# Designing a minibinder against a TfoX N-terminal domain

The target is a TfoX N-terminal domain-containing protein from unclassified Armatimonadota.

Target sequence: MPNDKAQIEAWMAQMNAHTPVRTRAMFGGHGFYAGDIFFALADDNHLYFKVDDSNRADFESHGMEPFVPWPGAAPMGYYPLPTAILNDPEELGVWMDAAIAVAEANKKPARPRKKKA

Starting binder sequence: MDIKDVLDALLEKKKSKNSEEVMDALEERLLKIGFTEENEKEIKEQVKKVLKEHYGVDDIKDSDFDGLPLLLRAIGRREERRKKQ

All structures and binding outcomes here are predictions from a model, not measurements.

## Trial 1: Lys4Ala and Leu30Asn

With Lys4Ala and Leu30Asn, the binder is less likely to bind, by the model. Its Lys4, in helix 1, lies against target Met26 and Phe27, close to the like charge of target Arg24. Alanine removes that charge and makes a backbone hydrogen bond to Arg24, but loses Phe27. In helix 2, position 30 only grazes target Trp70 either way. Either mutation could be responsible, and both are dropped.

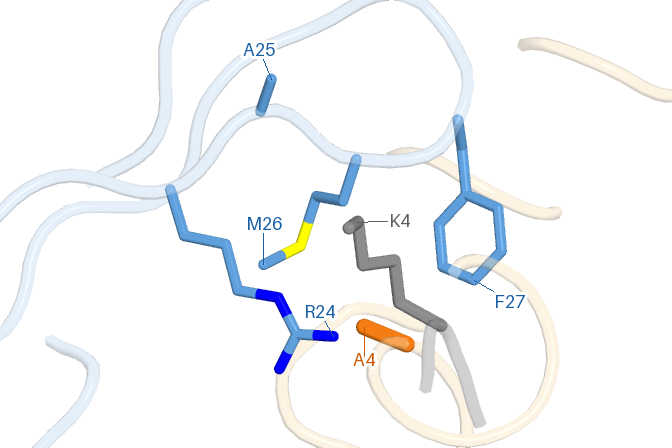
Lys4Ala beside target Arg24, Met26 and Phe27, with the old side chain gray, the new one orange and the target's residues blue. Throughout, dashed lines are the polar contacts of just the one model drawn; the text goes by what most predictions agree on, which may be fewer bonds.

## Trial 2: Lys4Val and Asn18Glu

Lys4Val and Asn18Glu leave the predicted chance of binding about the same. Valine sheds the positive charge and rests against target Arg24, Met26 and Phe27, while binder position 18 has no lasting target contact before or after. The starting sequence remains the best design so far.

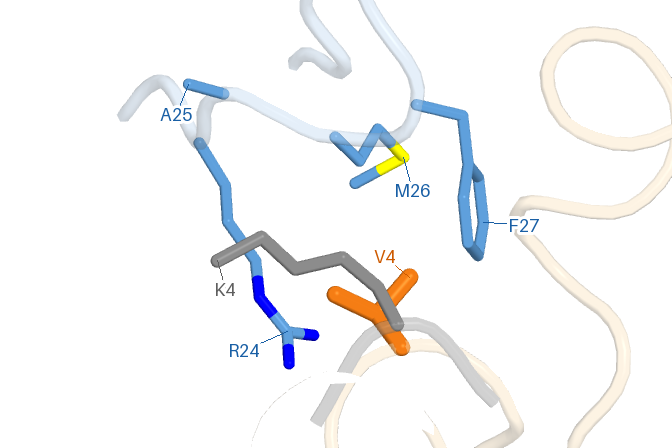
Lys4Val with target Arg24, Met26 and Phe27.

## Trial 3: Lys4Asp and Leu31Phe

Combining Lys4Asp with Leu31Phe makes binding neither more nor less likely, by the model. Aspartate might seem a natural partner for target Arg24, but it only brushes that residue and gives up Met26 and Phe27. In helix 2, phenylalanine sits against target Trp70 as leucine does, suggesting room for either hydrophobic side chain. Neither mutation is kept.

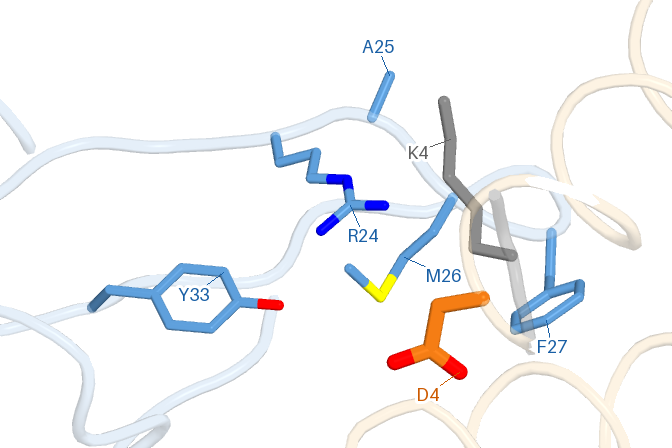
Lys4Asp near target Arg24, Met26 and Phe27.

## Trial 4: Leu70Lys and Ile75Val

Leu70Lys and Ile75Val, both in helix 4, lower the modelled likelihood of binding. Binder Leu70 nestles among target Met26, Phe27, Gly29, His30, Leu41 and Asp43. Lysine forms a salt bridge with Asp43 and a hydrogen bond to the target's Ala42 backbone, but loses Met26, Gly29 and His30. Binder Val75 meets target Trp70 more fully than isoleucine does. The new polar bonds probably cannot repay the lost hydrophobic fit, and the pair is discarded.

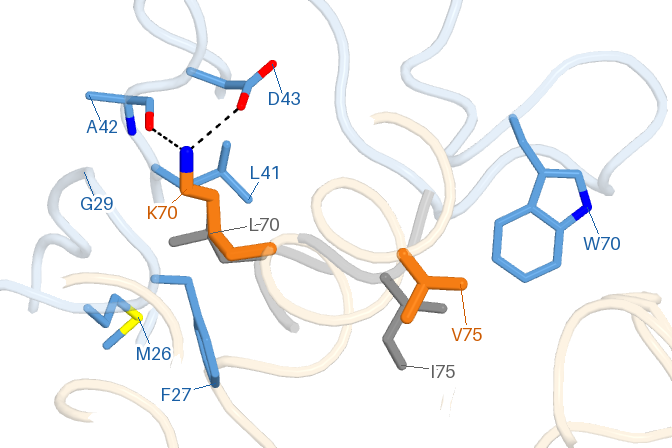
Leu70Lys and Ile75Val with target Phe27, Leu41, Ala42, Asp43 and Trp70.

## Trial 5: Thr36Leu and Leu72Tyr

A binder carrying Thr36Leu and Leu72Tyr is far less likely to bind, by the model. Its Leu72, in helix 4, touches Pro69, Trp70 and Met76 in a target loop, and tyrosine loses Trp70. Binder position 36 gives up a faint contact with target Ala74, while neighboring Phe35 loses Met76 and its backbone hydrogen bond to Ala74. A bulkier residue at 72 may unseat the binder's loop, though Thr36Leu could also disturb it. Both are dropped.

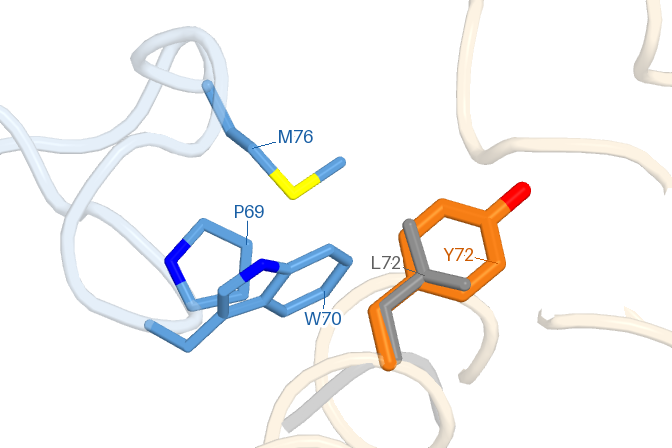
Leu72Tyr beside target Pro69, Trp70 and Met76.

## Trial 6: Lys4Val and Phe35Tyr

With Lys4Val and Phe35Tyr, the model finds the binder more likely to bind. Valine again covers target Arg24, Met26 and Phe27 without a clash of charges. In the binder's loop, Tyr35 loses target Pro69 but keeps Trp70, Met76 and the backbone hydrogen bond to Ala74. Trial 2 hints that tyrosine matters more, but it is not tested alone and makes no new contact that explains the gain. This becomes the best design so far, and both mutations carry forward.

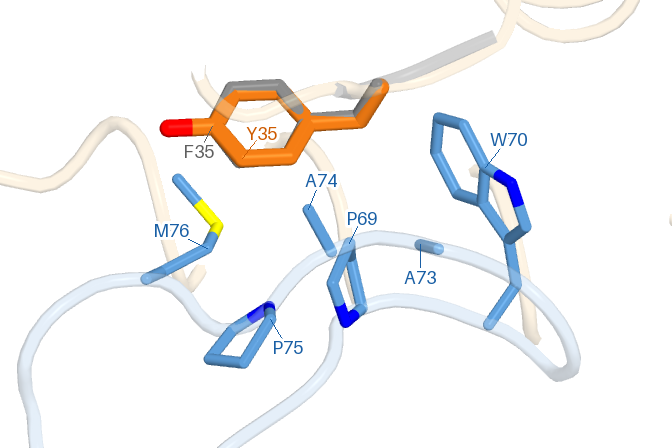
Phe35Tyr with target Pro69, Trp70, Ala74 and Met76.

## Trial 7: Gly34Phe and Leu70Asn

Gly34Phe and Leu70Asn make binding much less likely, by the model. The binder shifts on the target, and the small, polar Asn70 retains only target Met26 from leucine's pocket. Binder Phe34 finds no steady partner, and Tyr35 comes away from target Trp70. An underfilled pocket is a plausible cause, as is losing a flexible glycine from the loop. Neither change is retained.

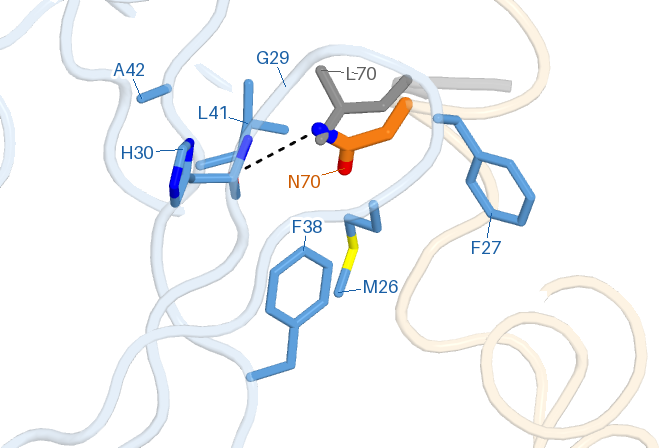
Leu70Asn among target Met26, Phe27, His30 and Leu41.

## Trial 8: Val4Phe and Tyr35Phe

After Val4Phe and the reversion Tyr35Phe, the design is predicted to be less likely to bind. Binder Phe4 reaches target Phe27 but loses Arg24 and Met26, and binder Ile3 slips off Phe27, so the ring may be too large here. Phe35 keeps tyrosine's contacts and adds target Ala73, a reminder that extra contact need not mean a better design. Val4 and Tyr35 stay.

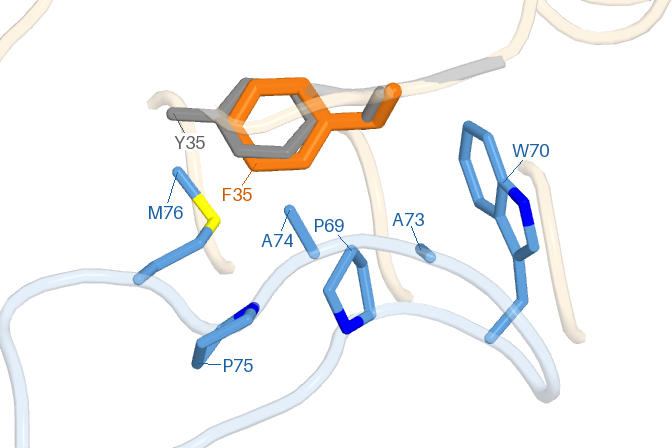
Tyr35Phe beside target Trp70, Ala73, Ala74 and Met76.

## Trial 9: Arg73Tyr and Ala74Met

The helix 4 mutations Arg73Tyr and Ala74Met sharply reduce the modelled chance of binding. Binder Arg73 forms a salt bridge with target Asp43, lies along target Phe67 and Pro69, and hydrogen bonds to that proline's backbone. Tyrosine touches the same residues but makes neither polar bond. Binder Met74 gains a firmer contact with target Phe27. Losing arginine's charge and reach is the likelier cause, though methionine may contribute, and both are rejected.

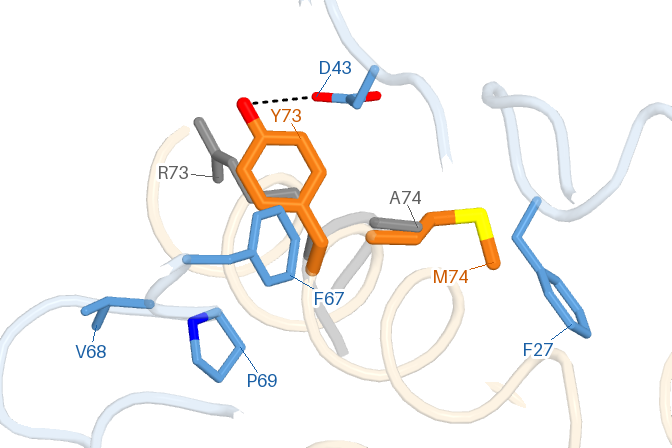
Arg73Tyr and Ala74Met with target Phe27, Asp43, Phe67 and Pro69.

## Trial 10: Leu11Ala and Glu37Phe

With Leu11Ala and Glu37Phe, the binder is about as likely to bind as before, by the model. Shortening Leu11 removes a helix 1 contact with target Phe27, while Phe37, in helix 3, settles on target Ala74 and Pro75. Binder Asp8 takes over from Asp2 in a salt bridge with target Arg24. Gain and loss may cancel, or both may be minor. The best design so far is unchanged.

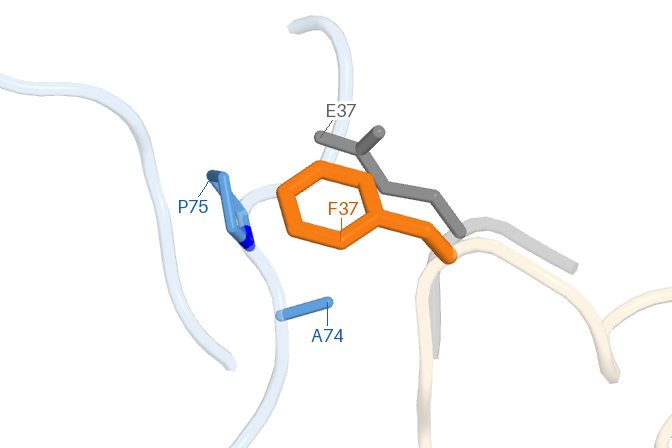
Glu37Phe next to target Ala74 and Pro75.

## Trial 11: Leu30Ile and Asp58Lys

The model sees essentially no change in the likelihood of binding from Leu30Ile and Asp58Lys. Isoleucine skims target Trp70 just as leucine does, and binder position 58, in a loop, has no stable target contact with either charge. Neither mutation is adopted.

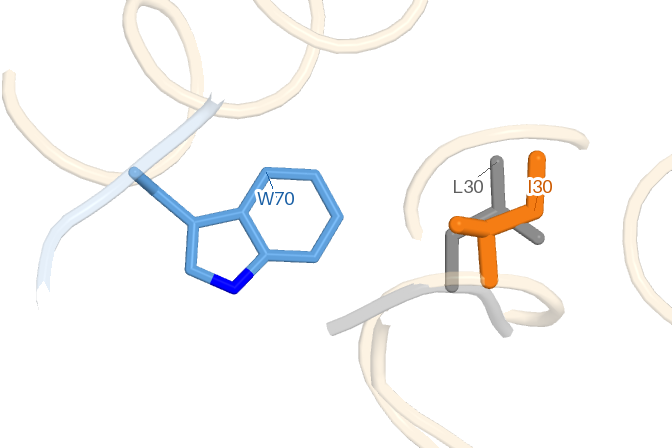
Leu30Ile near target Trp70.

## Trial 12: Tyr35Phe and Arg77Pro

Tyr35Phe paired with Arg77Pro is less likely to bind, by the model. Proline touches target Trp70 but removes Arg77's salt bridge with target Asp43, and its ring tends to distort helices. Binder Arg73 also loses its hydrogen bond to target Pro69, and Phe35 now only grazes target Ala74. Since phenylalanine holds its contacts in trial 8, a disturbed helix 4 may be involved. Both mutations are set aside.

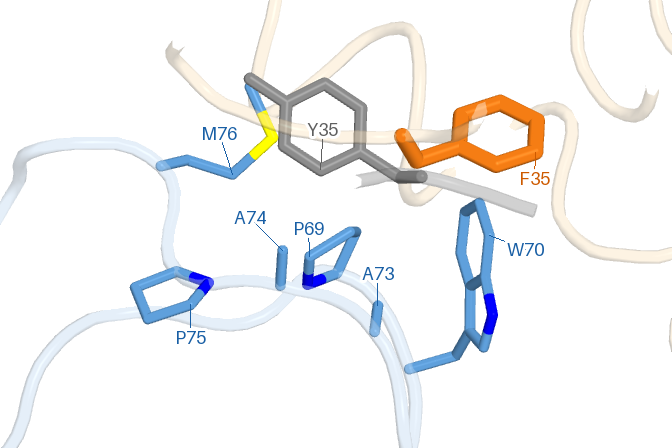
Tyr35Phe with target Trp70, Ala74 and Met76.

## Trial 13: Leu30Phe and Leu31Gln

Introducing Leu30Phe and Leu31Gln leaves the binder far less likely to bind in the prediction. Both helix 2 positions lose touch with target Trp70, which Leu31 normally rests on and Leu30 just reaches. Together with trial 3, this suggests that the tryptophan prefers a hydrophobic partner at 31, though a ring at 30 could also upset the binder's own packing. The leucines remain.

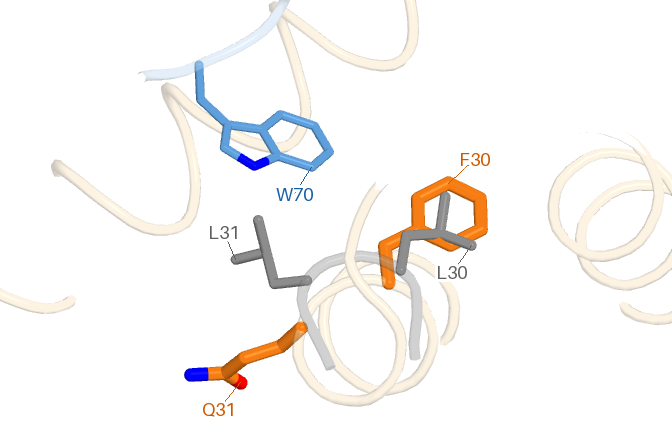
Leu30Phe and Leu31Gln beside target Trp70.

## Trial 14: Ile3Lys and Leu70Tyr

For Ile3Lys with Leu70Tyr, binding is much less likely, by the model. Binder Tyr70 keeps all of leucine's neighbors and adds hydrogen bonds to the backbones of target His30 and Ala42. Helix 1, however, loosens: Lys3 loses target Phe27, and Val4 leaves Arg24, Met26 and Phe27. The larger ring may pry that helix away, or lysine may be unwelcome near Arg24. Neither is carried forward.

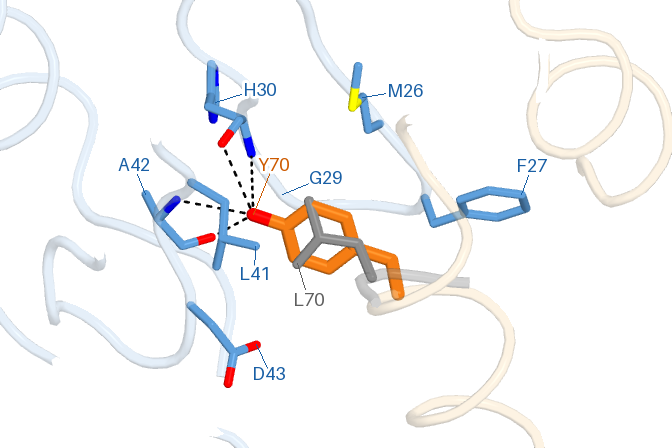
Leu70Tyr among target Met26, Phe27, His30, Leu41 and Ala42.

## Trial 15: Asp58Lys and Asp62Glu

Asp58Lys and Asp62Glu give a design that is more likely to bind, by the model. Neither binder position 58 nor position 62, in helix 4, touches the target consistently. Elsewhere, binder Asp8 gains target Met26 and Phe27, while Ile3 leaves Phe27 and Tyr35 leaves target Trp70. These contacts do not clearly explain the gain. Trial 11 points tentatively to Asp62Glu or the combination, perhaps because glutamate suits a helix better than aspartate. Both mutations join the best design so far.

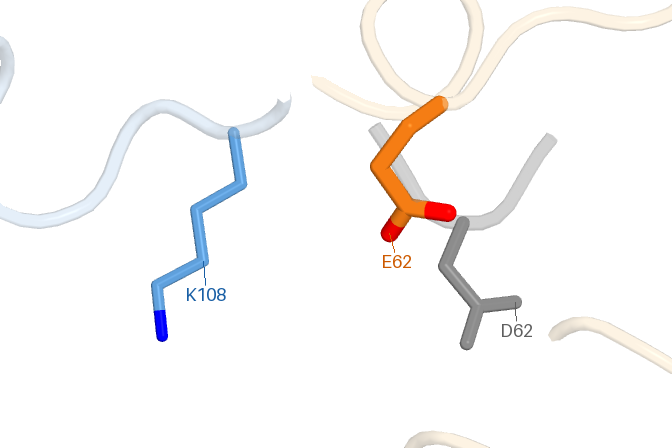
Asp62Glu near target Lys108.

## Trial 16: Tyr35Phe and Leu70Trp

With Tyr35Phe and Leu70Trp, the predicted chance of binding falls steeply. Binder Trp70 spreads toward target Arg24, Ala25, Gly31 and Phe38 and abandons Leu41 and Asp43, while binder Val4 and Asp8 lose target Phe27. Phe35 keeps its backbone hydrogen bond and adds target Trp70 and Ala73. The damage probably comes mainly from tryptophan, which seems too large to sit where leucine does. The pair is discarded.

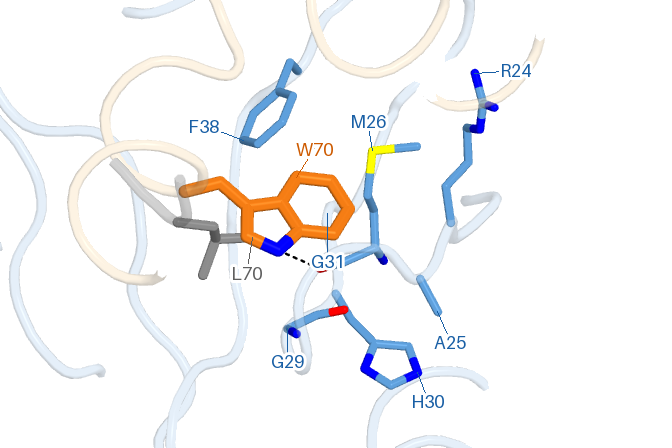
Leu70Trp with target Arg24, Met26, His30, Gly31 and Phe38.

## Trial 17: Lys17Pro and Asp64Asn

The model rates the binder with Lys17Pro and Asp64Asn as less likely to bind. Neither position has a steady target contact before or after, so the interface offers no explanation. Proline may strain the binder's helix 2, or removing a charge from helix 4 may matter. Both are dropped.

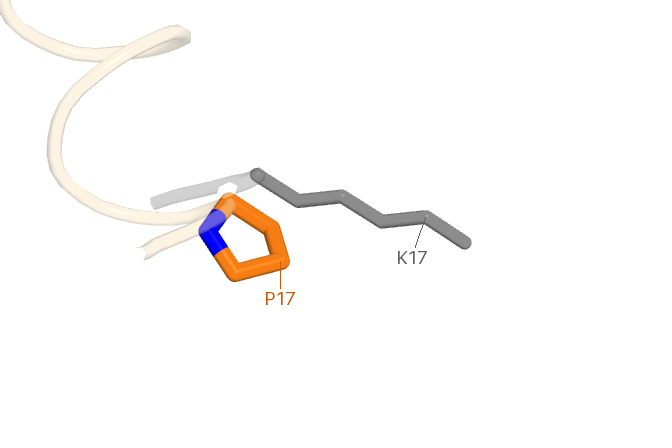
Lys17Pro, with no target residue close enough to be drawn.

## Trial 18: Asp8Glu and Asp66Gln

Asp8Glu together with Asp66Gln makes the design less likely to bind, by the model. Binder Asp8 lies against target Met26 and Phe27 and hydrogen bonds to the Phe27 backbone. The longer glutamate trades these contacts for a salt bridge with target Arg24, which binder Asp2 loses. Binder Gln66 stays on target Phe38 and adds hydrogen bonds to the backbones of target Asp36 and Phe38, while Leu70 loses target Asp43. The new bonds apparently fail to offset the losses, and neither mutation is kept.

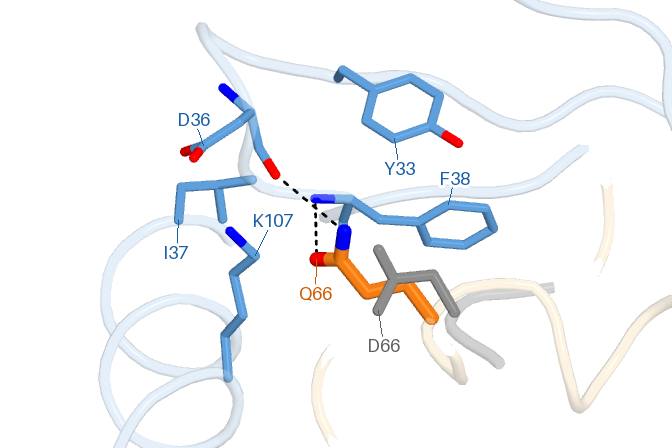
Asp66Gln beside target Tyr33, Asp36 and Phe38.

## The final design

The best design overall comes from trial 15 and carries Lys4Val, Phe35Tyr, Asp58Lys and Asp62Glu. By the model, it is more likely to bind than the starting design, and its interface is predicted with confidence.

Final binder sequence: MDIVDVLDALLEKKKSKNSEEVMDALEERLLKIGYTEENEKEIKEQVKKVLKEHYGVKDIKESDFDGLPLLLRAIGRREERRKKQ

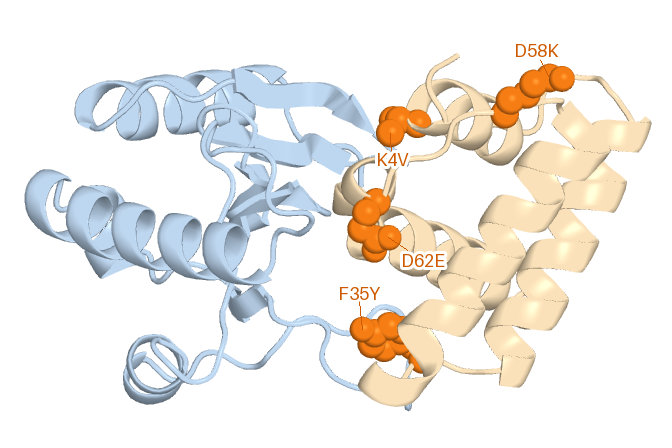
The whole final complex, with the target pale blue, the binder pale orange and the side chains that differ from the start as orange spheres.

## What this target wants from a binder

Because mutations come in pairs, preferences at single positions are inferences. The predictions favor a hydrophobic center on binder helix 4, with Leu70 between target Met26, Phe27 and Leu41, binder Pro69 against target Phe67 and Tyr78, and Leu72 on the target loop bearing Trp70 and Met76. Beside these, they favor arginines at binder positions 73 and 77, the first reaching the target's Pro69 backbone and the second pairing with its Asp43.

On one flank, the favored design has a compact Val4, leucines at 7 and 11 and a short Asp8 around target Phe27, with Asp2 and Asp5 facing target Arg24. On the other, it has a hydrophobic residue at 31 against target Trp70, and Tyr35 with its backbone bonded to target Ala74. Lys58 and Glu62 are favored together, without direct contact.

The predictions disfavor polar, charged or large aromatic replacements for binder Leu70, bulky rings at 4 and 72, glutamine at 31 and new prolines in helices. Above all, they discourage trading snug hydrophobic packing for extra hydrogen bonds or salt bridges.